# Redesigning a minibinder for a Halosimplex ACT protein, position by position

The target is an amino acid-binding ACT protein from the archaeon Halosimplex, and the sequence here may be one domain of a longer protein.

Target sequence: MSDSTDEVRAYTVRLELVDEPGELLRALHPIADNGGNLLSIFHERGNLTPRGHIPVEVDLEATPERFEEIVDALRDAGINVIQAGAQHYSESLTIVLSGHIVDSDLSNTLSRIRETTEATVTDLSLSAPEGTEDVSSARLRLATEEGETDSTLGAVRDIAAEKDLRLVEPLTVGDAA

The site combines several surfaces. One target strand, L38 to E44, offers its backbone edge along with F42 and H43. A target helix contributes L24, L25, L28 and H29. A further stretch, R166 to L171, lies on the other side, and charged residues such as R45, R139, D123 and D175 are scattered around the rim.

The binder is a 63-residue minibinder. Its first strand (roughly residues 6 to 15) runs between target strands and shares backbone H-bonds with both sides, and its single helix (53 to 62) lies against the target helix.

Starting binder: GPYKERTRYYFGRLIDPKTKKPNSKYVVAIFTEEEDGKTLKEYPKFVEFKTQEEAFKYIDKLI

Here is the predicted structure of the unmutated complex.
């Protein structure tokens, strides 16, 4: 009789917001209030819809049932939801590293993740605007096996600490109802 | 137009390197891209907040 929780999945919603203060905040509340865990927001300034609205892309984690509630709540609030859907069926984890990523041997960092975890690095975006010998930032997307997110994060934390890198992790998704 | 600022906001927590545990504060990591979508315009910014609501309000003011 234990609560059978649907697996947490990553979703993307694409919104068109009225170009007024508070409109994004008004969209983020239904997400947070209905068990969504905000991952990221994408916005391109100067890219308005024909009606002068702001297109925004929001990535979030939720169970499938909670995601349907989120979309319903967004629409009930009068927010224009252009698209809503799952990103991927396997577990995926996005982390951000900052520091001397290349100087501390990026290849070694990736190899250690691969060798000490069951995770696969599915995406790496490195930003080094002053060159790779200076401070850089990276977004890594990791595909993990179910139930191995905590061990994967533990390994990444160890590597970041040893290499003196800043690490930002996503929030933990709350318990499903 | 010939120039558009592309911004990605990643929401999470900064990990304390000594304890290897999440900071009690929320972090927004801000990646600003050039119009080509591949090159970052500047180093990403990391802004800390005591509450999720403060972080949401901050992002709202930037778009």
């Amino acid at each position: 009789m234990s609560d059978s929780t649907d697996e947490v999945r990553a979703y993307t919603v694409r919104l068109e917001l009225v170009d007024e203060p508070g409109e994004l905040l008004r969209a983020l509340h239904p997400i947070a209030d209905n068990g969504g865990n905000l991952l990221s927001i994408f916005h391109e300034r100067g890219n308005l819809t024909p009606r002068g609205h702001i297109p925004v892309e929001v990535d979030l984690e939720a169970t499938p049932e909670r995601f349907e509630e989120i979309v319903d709540a967004l629409r009930d609030a009068g927010i224009n939801v252009i698209q809503a859907g799952a990103q991927h069926y396997s577990e995926s984890l996005t982390i951000v590293l900052s520091g001397h990523i290349v100087d501390s041997d990026l290849s070694n960092t990736l190899s250690r993740i691969r060798e000490t975890t069951e995770a696969t690095v599915t995406d790496l975006s490195l930003s080094a605007p002053e060159g790779t010998e200076d401070v850089s930032s990276a977004r890594l997307r990791l595909a993990t096996e179910e139930g191995e997110t905590d061990s994967t994060l533990g390994a990444v934390r160890d590597i970041a600490a040893e290499k003196d890198l800043r690490l930002v992790e996503p929030l933990t998704v709350g318990d499903a109802a | 137009g010939p120039y558009k600022e592309r911004t990605r906001y990643y929401f999470g927590r900064l990990i304390d390197p000594k304890t290897k545990k999440p900071n009690s504060k929320y972090v927004v990591a801000i990646f600003t891209e050039e119009e080509d979508g591949k090159t970052l315009k500047e180093y990403p910014k990391f802004v800390e907040f005591k509450t999720q609501e403060e972080a949401f309000k901050y992002i709202d003011k930037l778009i």

All the structures and binding outcomes below were computed, not measured, so treat them as plausible predictions and nothing firmer. Each variant was compared with the template, meaning the leading design at that moment.

## The second strand, the helix and the first strand

Variant 1 made two swaps, Y to F at position 26 and F to M at position 56, and it came out ahead of the starting design in the prediction. It became the template. On strand 2, Y26 had touched target L171; F26 kept that contact and reached D175. On the helix, F56 had sat among target L25, L28, A32 and L38, and M56 held all of these but A32. Both new side chains were still nonpolar, which suits a greasy surface, but the pair can't be split to say which one helped.

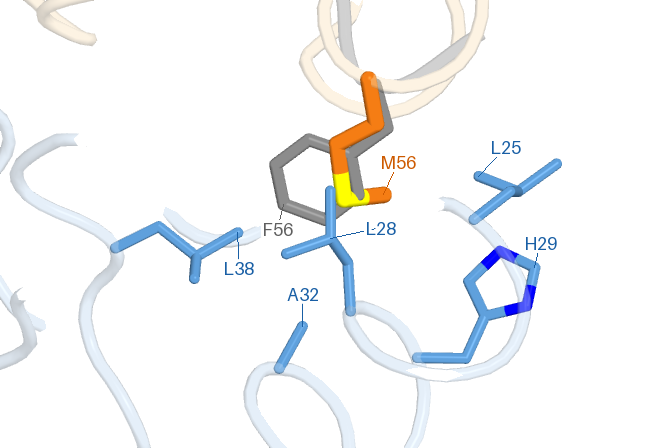
F to M at position 56, with the old side chain in gray, the new one in orange and target residues L25, L28, H29, A32 and L38 in blue. In every panel, a dashed line is a polar contact in that particular model; the discussion ignores those that don't recur across predictions.

Variant 2 swapped R to T at position 6 and T to F at position 7, both on strand 1. It ranked lower, so the template stayed. R6 had paired its charge with target E44 while lying over F42; T6 still touched both but had no charge to offer. F7 kept the backbone pairing with target H43 and added contacts to H43 and R45. The lost salt bridge may have outweighed that extra contact.

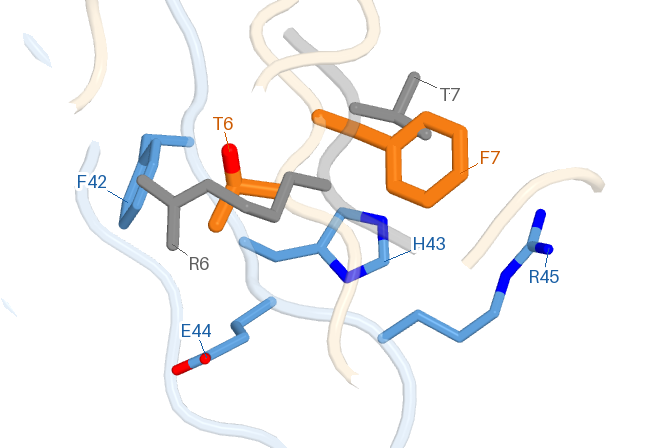
R to T at position 6 and T to F at position 7, near target F42, H43, E44 and R45.

Variant 3 combined R to D at position 13 with I to F at position 63. Predicted binding was reduced, and the template was unchanged. R13, on strand 1, had formed a salt bridge with target D175, whereas D13 set a negative charge near that same acid. At the end of the chain, F63 covered more than I63 had, adding target I54 and V56 to L24 and H43. Charge repulsion at D175 is a likely reason for the drop, though the two swaps weren't separated.

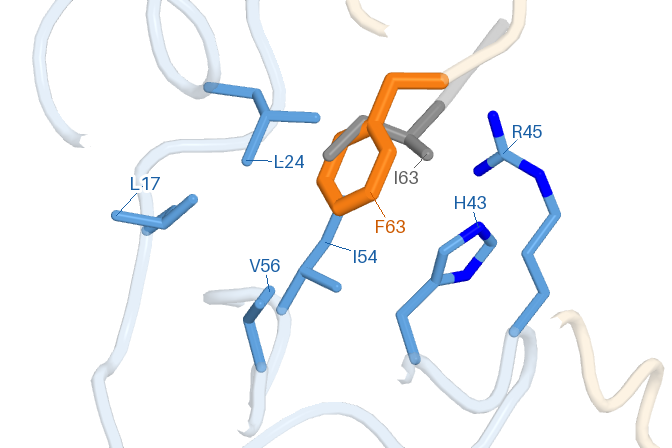
I to F at position 63, with target L17, L24, H43, R45, I54 and V56.

Variant 4 took F to T at position 11 and F to L at position 26. It scored far below the template and was dropped. F11, in the middle of strand 1, had filled a pocket formed by target L38, L39, I41 and L171. T11 kept the backbone pairing with L39 and added a side-chain H-bond to the backbone of L38, but of the side chains it touched only L171. L26 held L171 and lost D175. Swapping a large aromatic for a small polar residue probably left greasy surface uncovered.

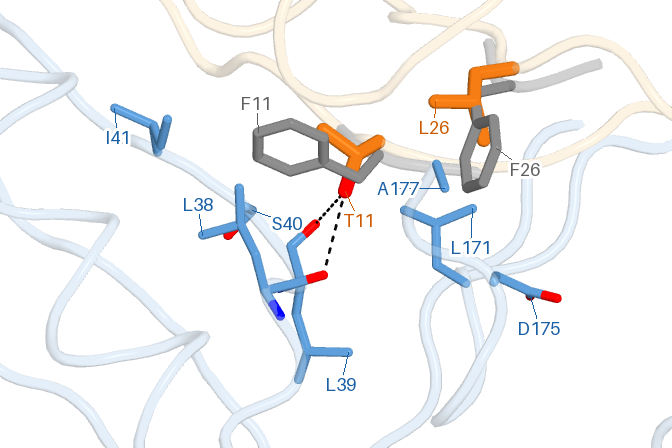
F to T at position 11 and F to L at position 26, among target L38, L39, S40, I41, L171, D175 and A177.

## The R45 corner, strand 1 and the helix

Variant 5 paired E to A at position 5 with I to Y at position 59, and was a poorer predicted binder than the template, which stood. E5 had held target R45 through both a backbone H-bond and a salt bridge; A5 hardly met it. On the helix, Y59 kept I59's contacts with target L24 and I41 and gained H-bonds to H43. The whole binder also shifted in the model, so the blame can't be pinned on one residue, but losing the acid opposite R45 is a reasonable suspect.

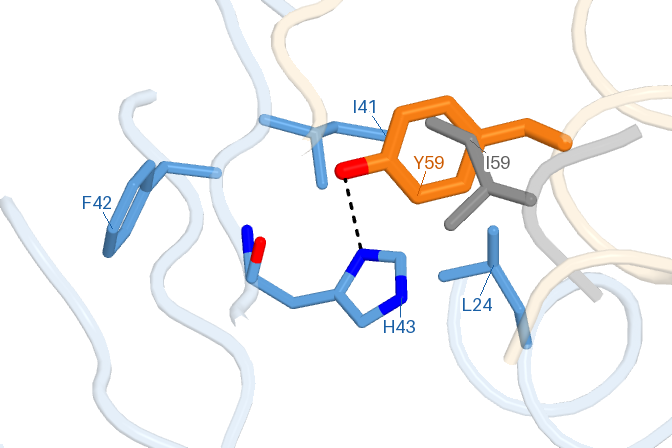
I to Y at position 59, with target L24, I41, F42 and H43.

Variant 6 brought in Y to E at position 10 and M to W at position 56. Predicted binding was essentially unchanged, and the template was kept. Y10 had touched target S40, T94 and R139 and H-bonded to R139; E10 retained only the contacts with T94 and R139. W56 spread further than M56, adding H29 and A32 to L25, L28 and L38. The wider greasy contact may have offset what was lost at position 10.

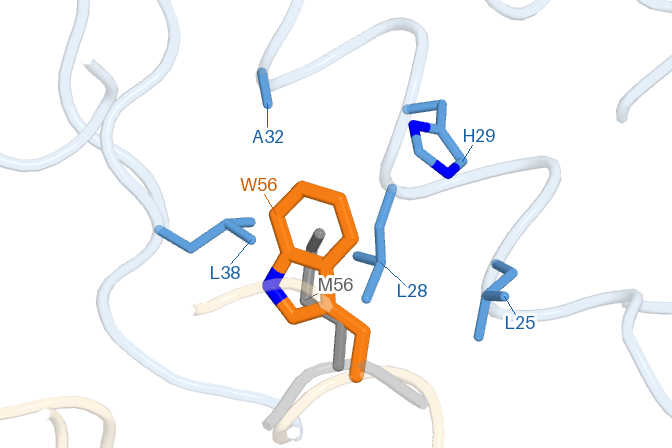
M to W at position 56, surrounded by target L25, L28, H29, A32 and L38.

Variant 7 changed F to M at position 31 and L to Y at position 62. It scored level with the template, which remained in place. F31, on strand 2, had touched target V96 and R139, and M31 touched the same two. At position 62, near the helix end, the contact with target R45 was an H-bond from the binder's backbone, and it survived the swap. With the contacts this similar, a flat result is unsurprising.

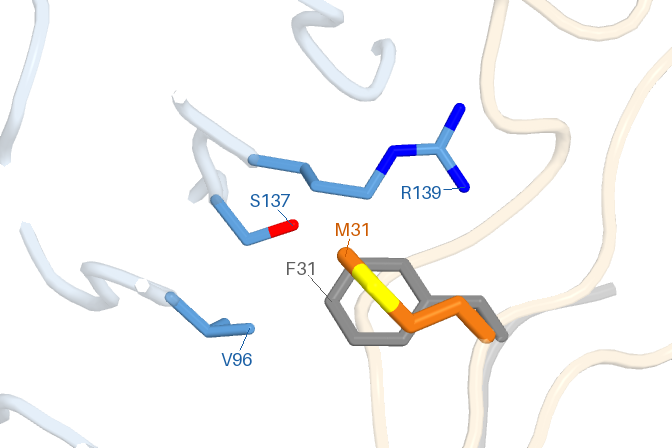
F to M at position 31, with target V96, S137 and R139.

Variant 8 introduced Y to I at position 9 and E to S at position 53. It ranked much lower, and the template carried on. Y9 had lain over target I41 and shared a backbone H-bond with it; I9 kept only glancing contact with I41, F42 and H43. E53, at the start of the helix, had H-bonded to target H29, while S53 was too short to hold any lasting contact. Both edited positions lost their grip, which probably explains the size of the fall, though not each one's share.

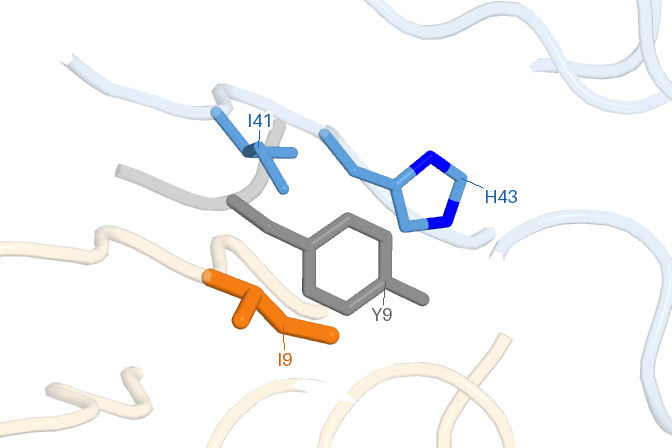
Y to I at position 9, beside target I41 and H43.

## Strand 1 and the surrounding loops

Variant 9 carried T to V at position 7 and E to D at position 48. It was a better predicted binder than the template and replaced it. V7 kept the same backbone H-bond with target H43 that T7 had made, and position 48, on strand 3, had no lasting contact with the target before or after. Nearby, Y9 picked up an H-bond to H43. Valine's branched side chain generally suits a strand, which may have helped, but the contacts don't settle the matter and D48 can't be ruled out.

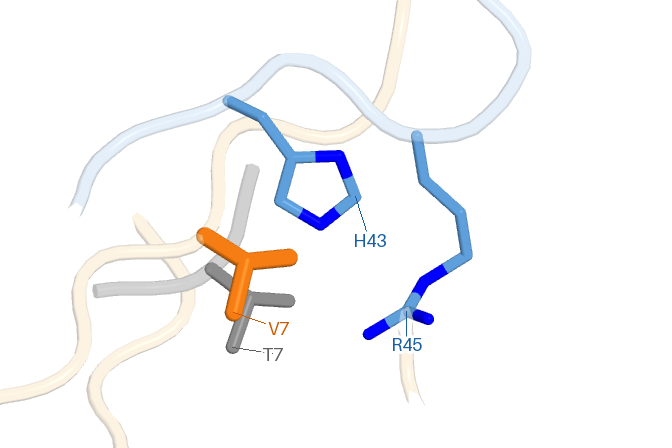
T to V at position 7, with target H43 and R45.

Variant 10 swapped K to R at position 4 and Y to P at position 43, both in loops. It ranked about level, so the template from variant 9 continued. K4 had touched target E44, G46 and N47; R4 kept its positive charge and lost only G46. Y43 had rested on V135, S136 and S137 with an H-bond to S137, whereas P43 touched just P129. The model apparently put little weight on that tyrosine.

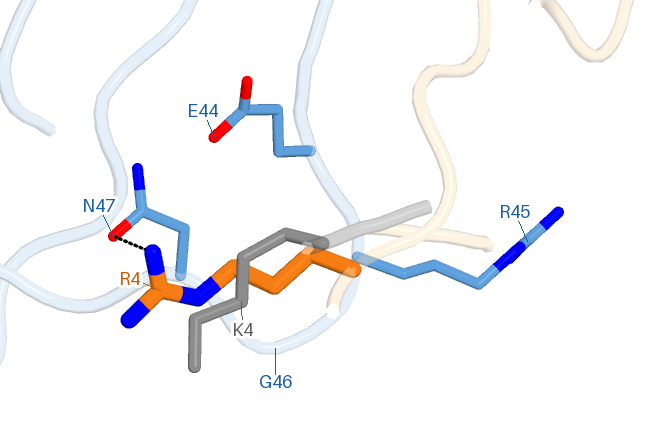
K to R at position 4, with target E44, R45, G46 and N47.

Variant 11 joined E to A at position 5 and R to K at position 6. It came out far behind in the prediction, leaving the template as it was. A5 kept the backbone H-bond with target R45 but not E5's salt bridge. K6 still lay against target F42 and E44, yet the salt bridge R6 had made with E44 was gone from the model, even though lysine is also positive. Two lost charge pairs side by side are a plausible cause.

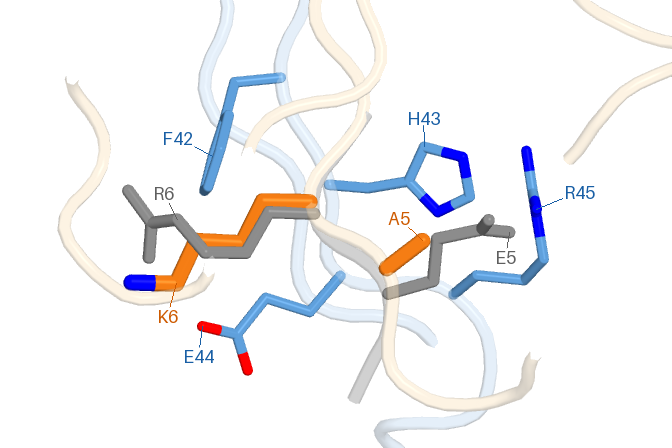
R to K at position 6 and E to A at position 5, near target F42, H43, E44 and R45.

Variant 12 tried Y to P at position 43 again, this time with I to V at position 59. The prediction showed no real change, and the template held. P43 grazed target S127 and P129 in place of Y43's fuller contact with V135, S136 and S137. V59 was shorter than I59 and kept target L24 while losing I41. It remained greasy, which may be enough at that spot.

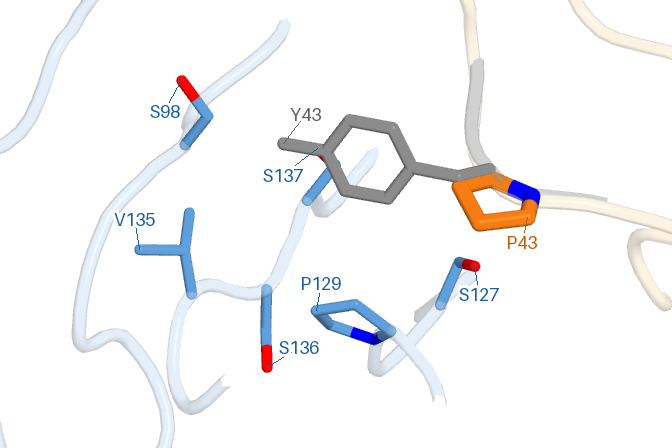
Y to P at position 43, with target S98, S127, P129, V135, S136 and S137.

Variant 13 put N in place of F at position 26 and K in place of P at position 44. It scored below the template and was not carried forward. F26 had covered target L171, which N26 scarcely met. P44, in a loop, had touched target S137, and K44 found no lasting partner. A polar amide is a poor match for a leucine, so position 26 probably contributed, with position 44 as a possible accomplice.

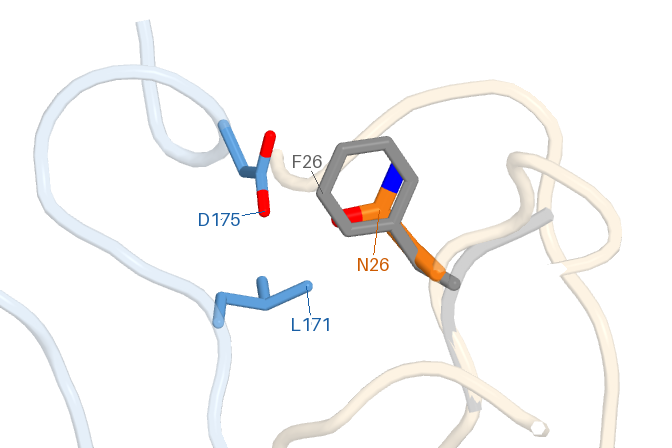
F to N at position 26, with target L171 and D175.

## The rim loops and the helix ends

Variant 14 made K to R at position 20 and I to L at position 63. Predicted binding was unchanged, as was the template. R20 preserved K20's salt bridge with target D158 and its contact with A161, and added R157. L63 touched target L24 and H43 just as I63 had. Both swaps conserved charge or greasiness, which fits the flat result.

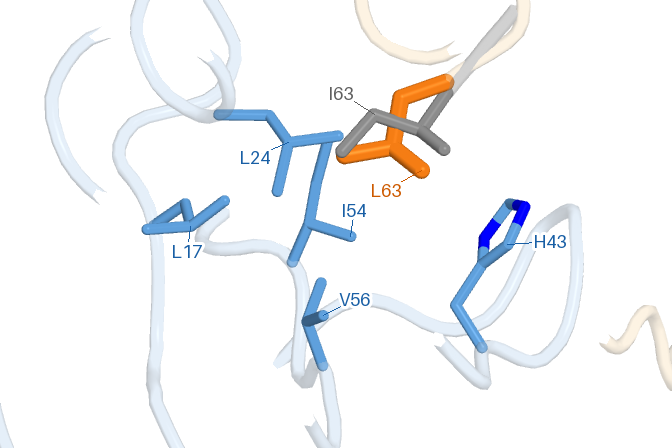
I to L at position 63, with target L17, L24, H43, I54 and V56.

Variant 15 exchanged K for H at position 38 and I for M at position 59. It ranked lower, and the template stayed. K38, in a loop, had paired its charge with target D123; H38 kept an H-bond to D123 and the backbone H-bond to S125, but no salt bridge. M59 held target I41 and lost L24. Histidine is mostly uncharged at neutral pH, so a weaker attraction to D123 may be part of the story.

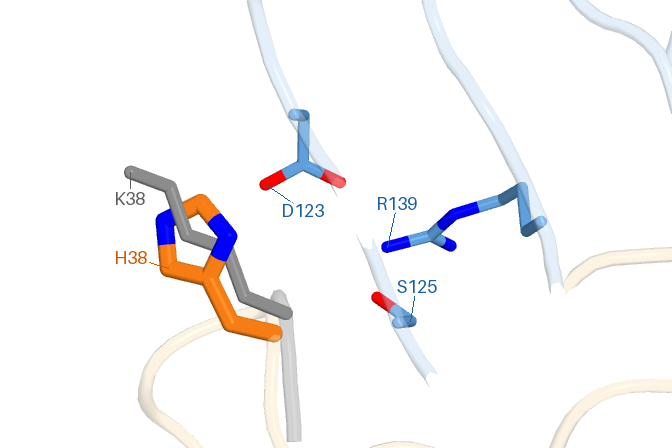
K to H at position 38, with target D123, S125 and R139.

Variant 16 replaced T with G at position 51 and E with Q at position 53. It was a poorer predicted binder, so nothing was carried forward. Position 51, in the loop before the helix, had no lasting target contact either way. Q53 reproduced E53's H-bond and contact with target H29. The contacts at the edited positions therefore don't explain the drop; glycine's added flexibility just ahead of the helix is one possibility.

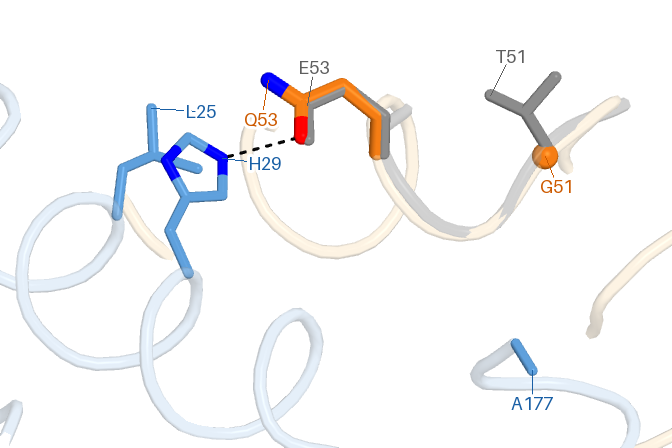
E to Q at position 53 and T to G at position 51, with target L25, H29 and A177.

Variant 17 had Y to F at position 9 and K to E at position 18. It scored about the same as the template, which was retained. F9 kept the backbone H-bond with target I41 and the contact with its side chain, losing only Y9's interactions with H43. K18 had merely grazed target D164, and E18 had no lasting contact. The aromatic ring seems to matter more here than the hydroxyl.

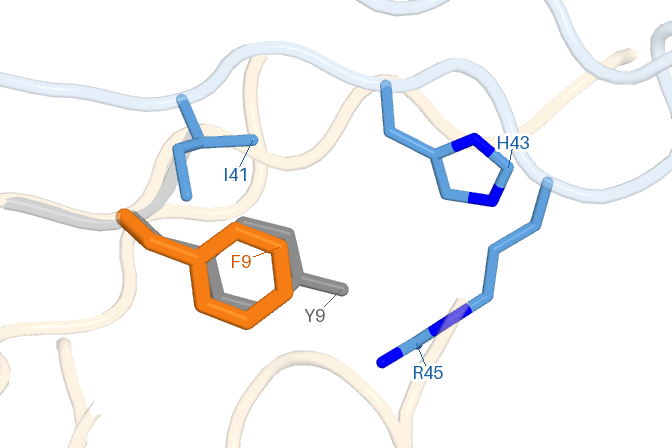
Y to F at position 9, with target I41, H43 and R45.

Variant 18 swapped E to M at position 5 and E to L at position 33. Predicted binding was reduced, and the template remained. M5 kept the backbone H-bond and side-chain contact with target R45, without E5's salt bridge. On strand 2, E33 had paired with target R139, while L33 turned up against F42. Giving up two acids that faced arginines likely cost more than the new greasy contacts returned.

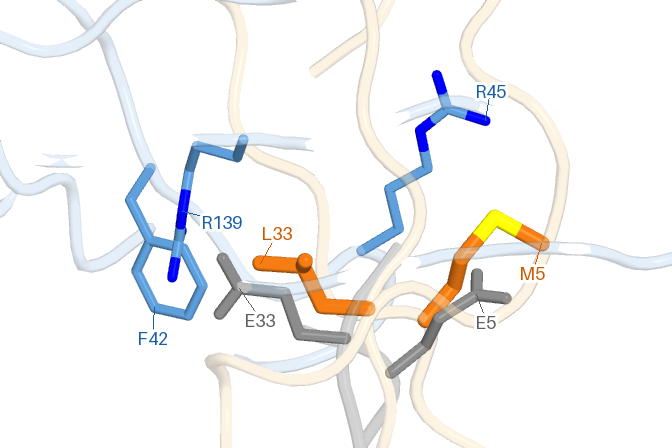
E to M at position 5 and E to L at position 33, with target F42, R45 and R139.

Variant 19 contained P to L at position 17 and P to H at position 44. It came out behind, and the template was again kept. L17 touched more than P17 had, adding target A160 and D164 to A161. H44, however, lost P44's contact with target S137, and K38's salt bridge with D123 also disappeared. Extra contact at position 17 evidently didn't rescue the pair; the reason is otherwise unclear.

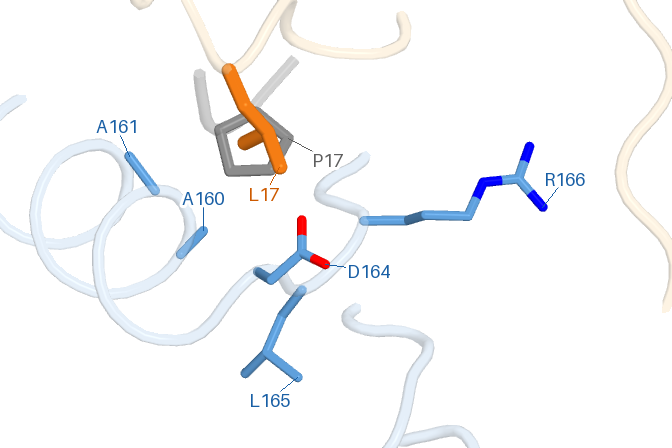
P to L at position 17, with target A160, A161, D164, L165 and R166.

The overall best was therefore variant 9, which carried Y26F, F56M, T7V and E48D. It ranked far above the starting design, and its modelled interface was a confident one.

Final binder: GPYKERVRYYFGRLIDPKTKKPNSKFVVAIFTEEEDGKTLKEYPKFVDFKTQEEAMKYIDKLI

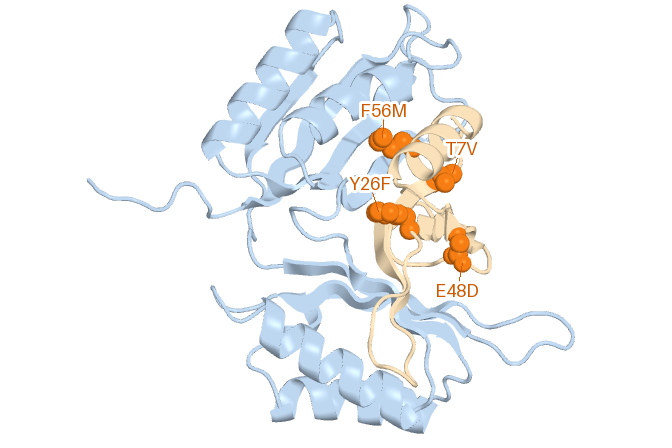
The whole final complex, with the target in pale blue, the binder in pale orange and the side chains that differ from the start as orange spheres.

## What this target wants from a binder

The predictions favor a first strand that pairs with the target's backbone on both sides while placing aromatics at positions 9 and 11. At 9, F did as well as Y, while I appeared in a much poorer pair. At 11, F covered the leucines around L38 and L171, and T appeared in another. Position 26 also favored an aromatic over L171, since L and N there both came in losing pairs.

Charge matters around the rim. The predictions favor an acid at position 5 facing target R45, an arginine at 6 facing E44, and a positive residue at 13 near D175. Every replacement tried at these positions sat in a variant that fell, though always with a partner swap. The evidence for E33 facing R139 and K38 facing D123 is thinner, at one paired trial each.

On the helix, position 56 wants a sizeable nonpolar side chain: M arrived with a gain, and W held level. Position 63 accepted I or L, while F came in a losing pair. Position 59 took V without loss, but Y and M both arrived in poorer variants. E53 is best left alone, as S and Q both came with drops.

Some positions looked forgiving: Y43P was neutral twice, and K4R, K20R, F31M and L62Y each passed in neutral pairs. P44 was less so, with K and H both in losing pairs. The things to avoid are an acid near D175, small or polar residues over the leucines, and uncharged residues where the target presents R45 or E44.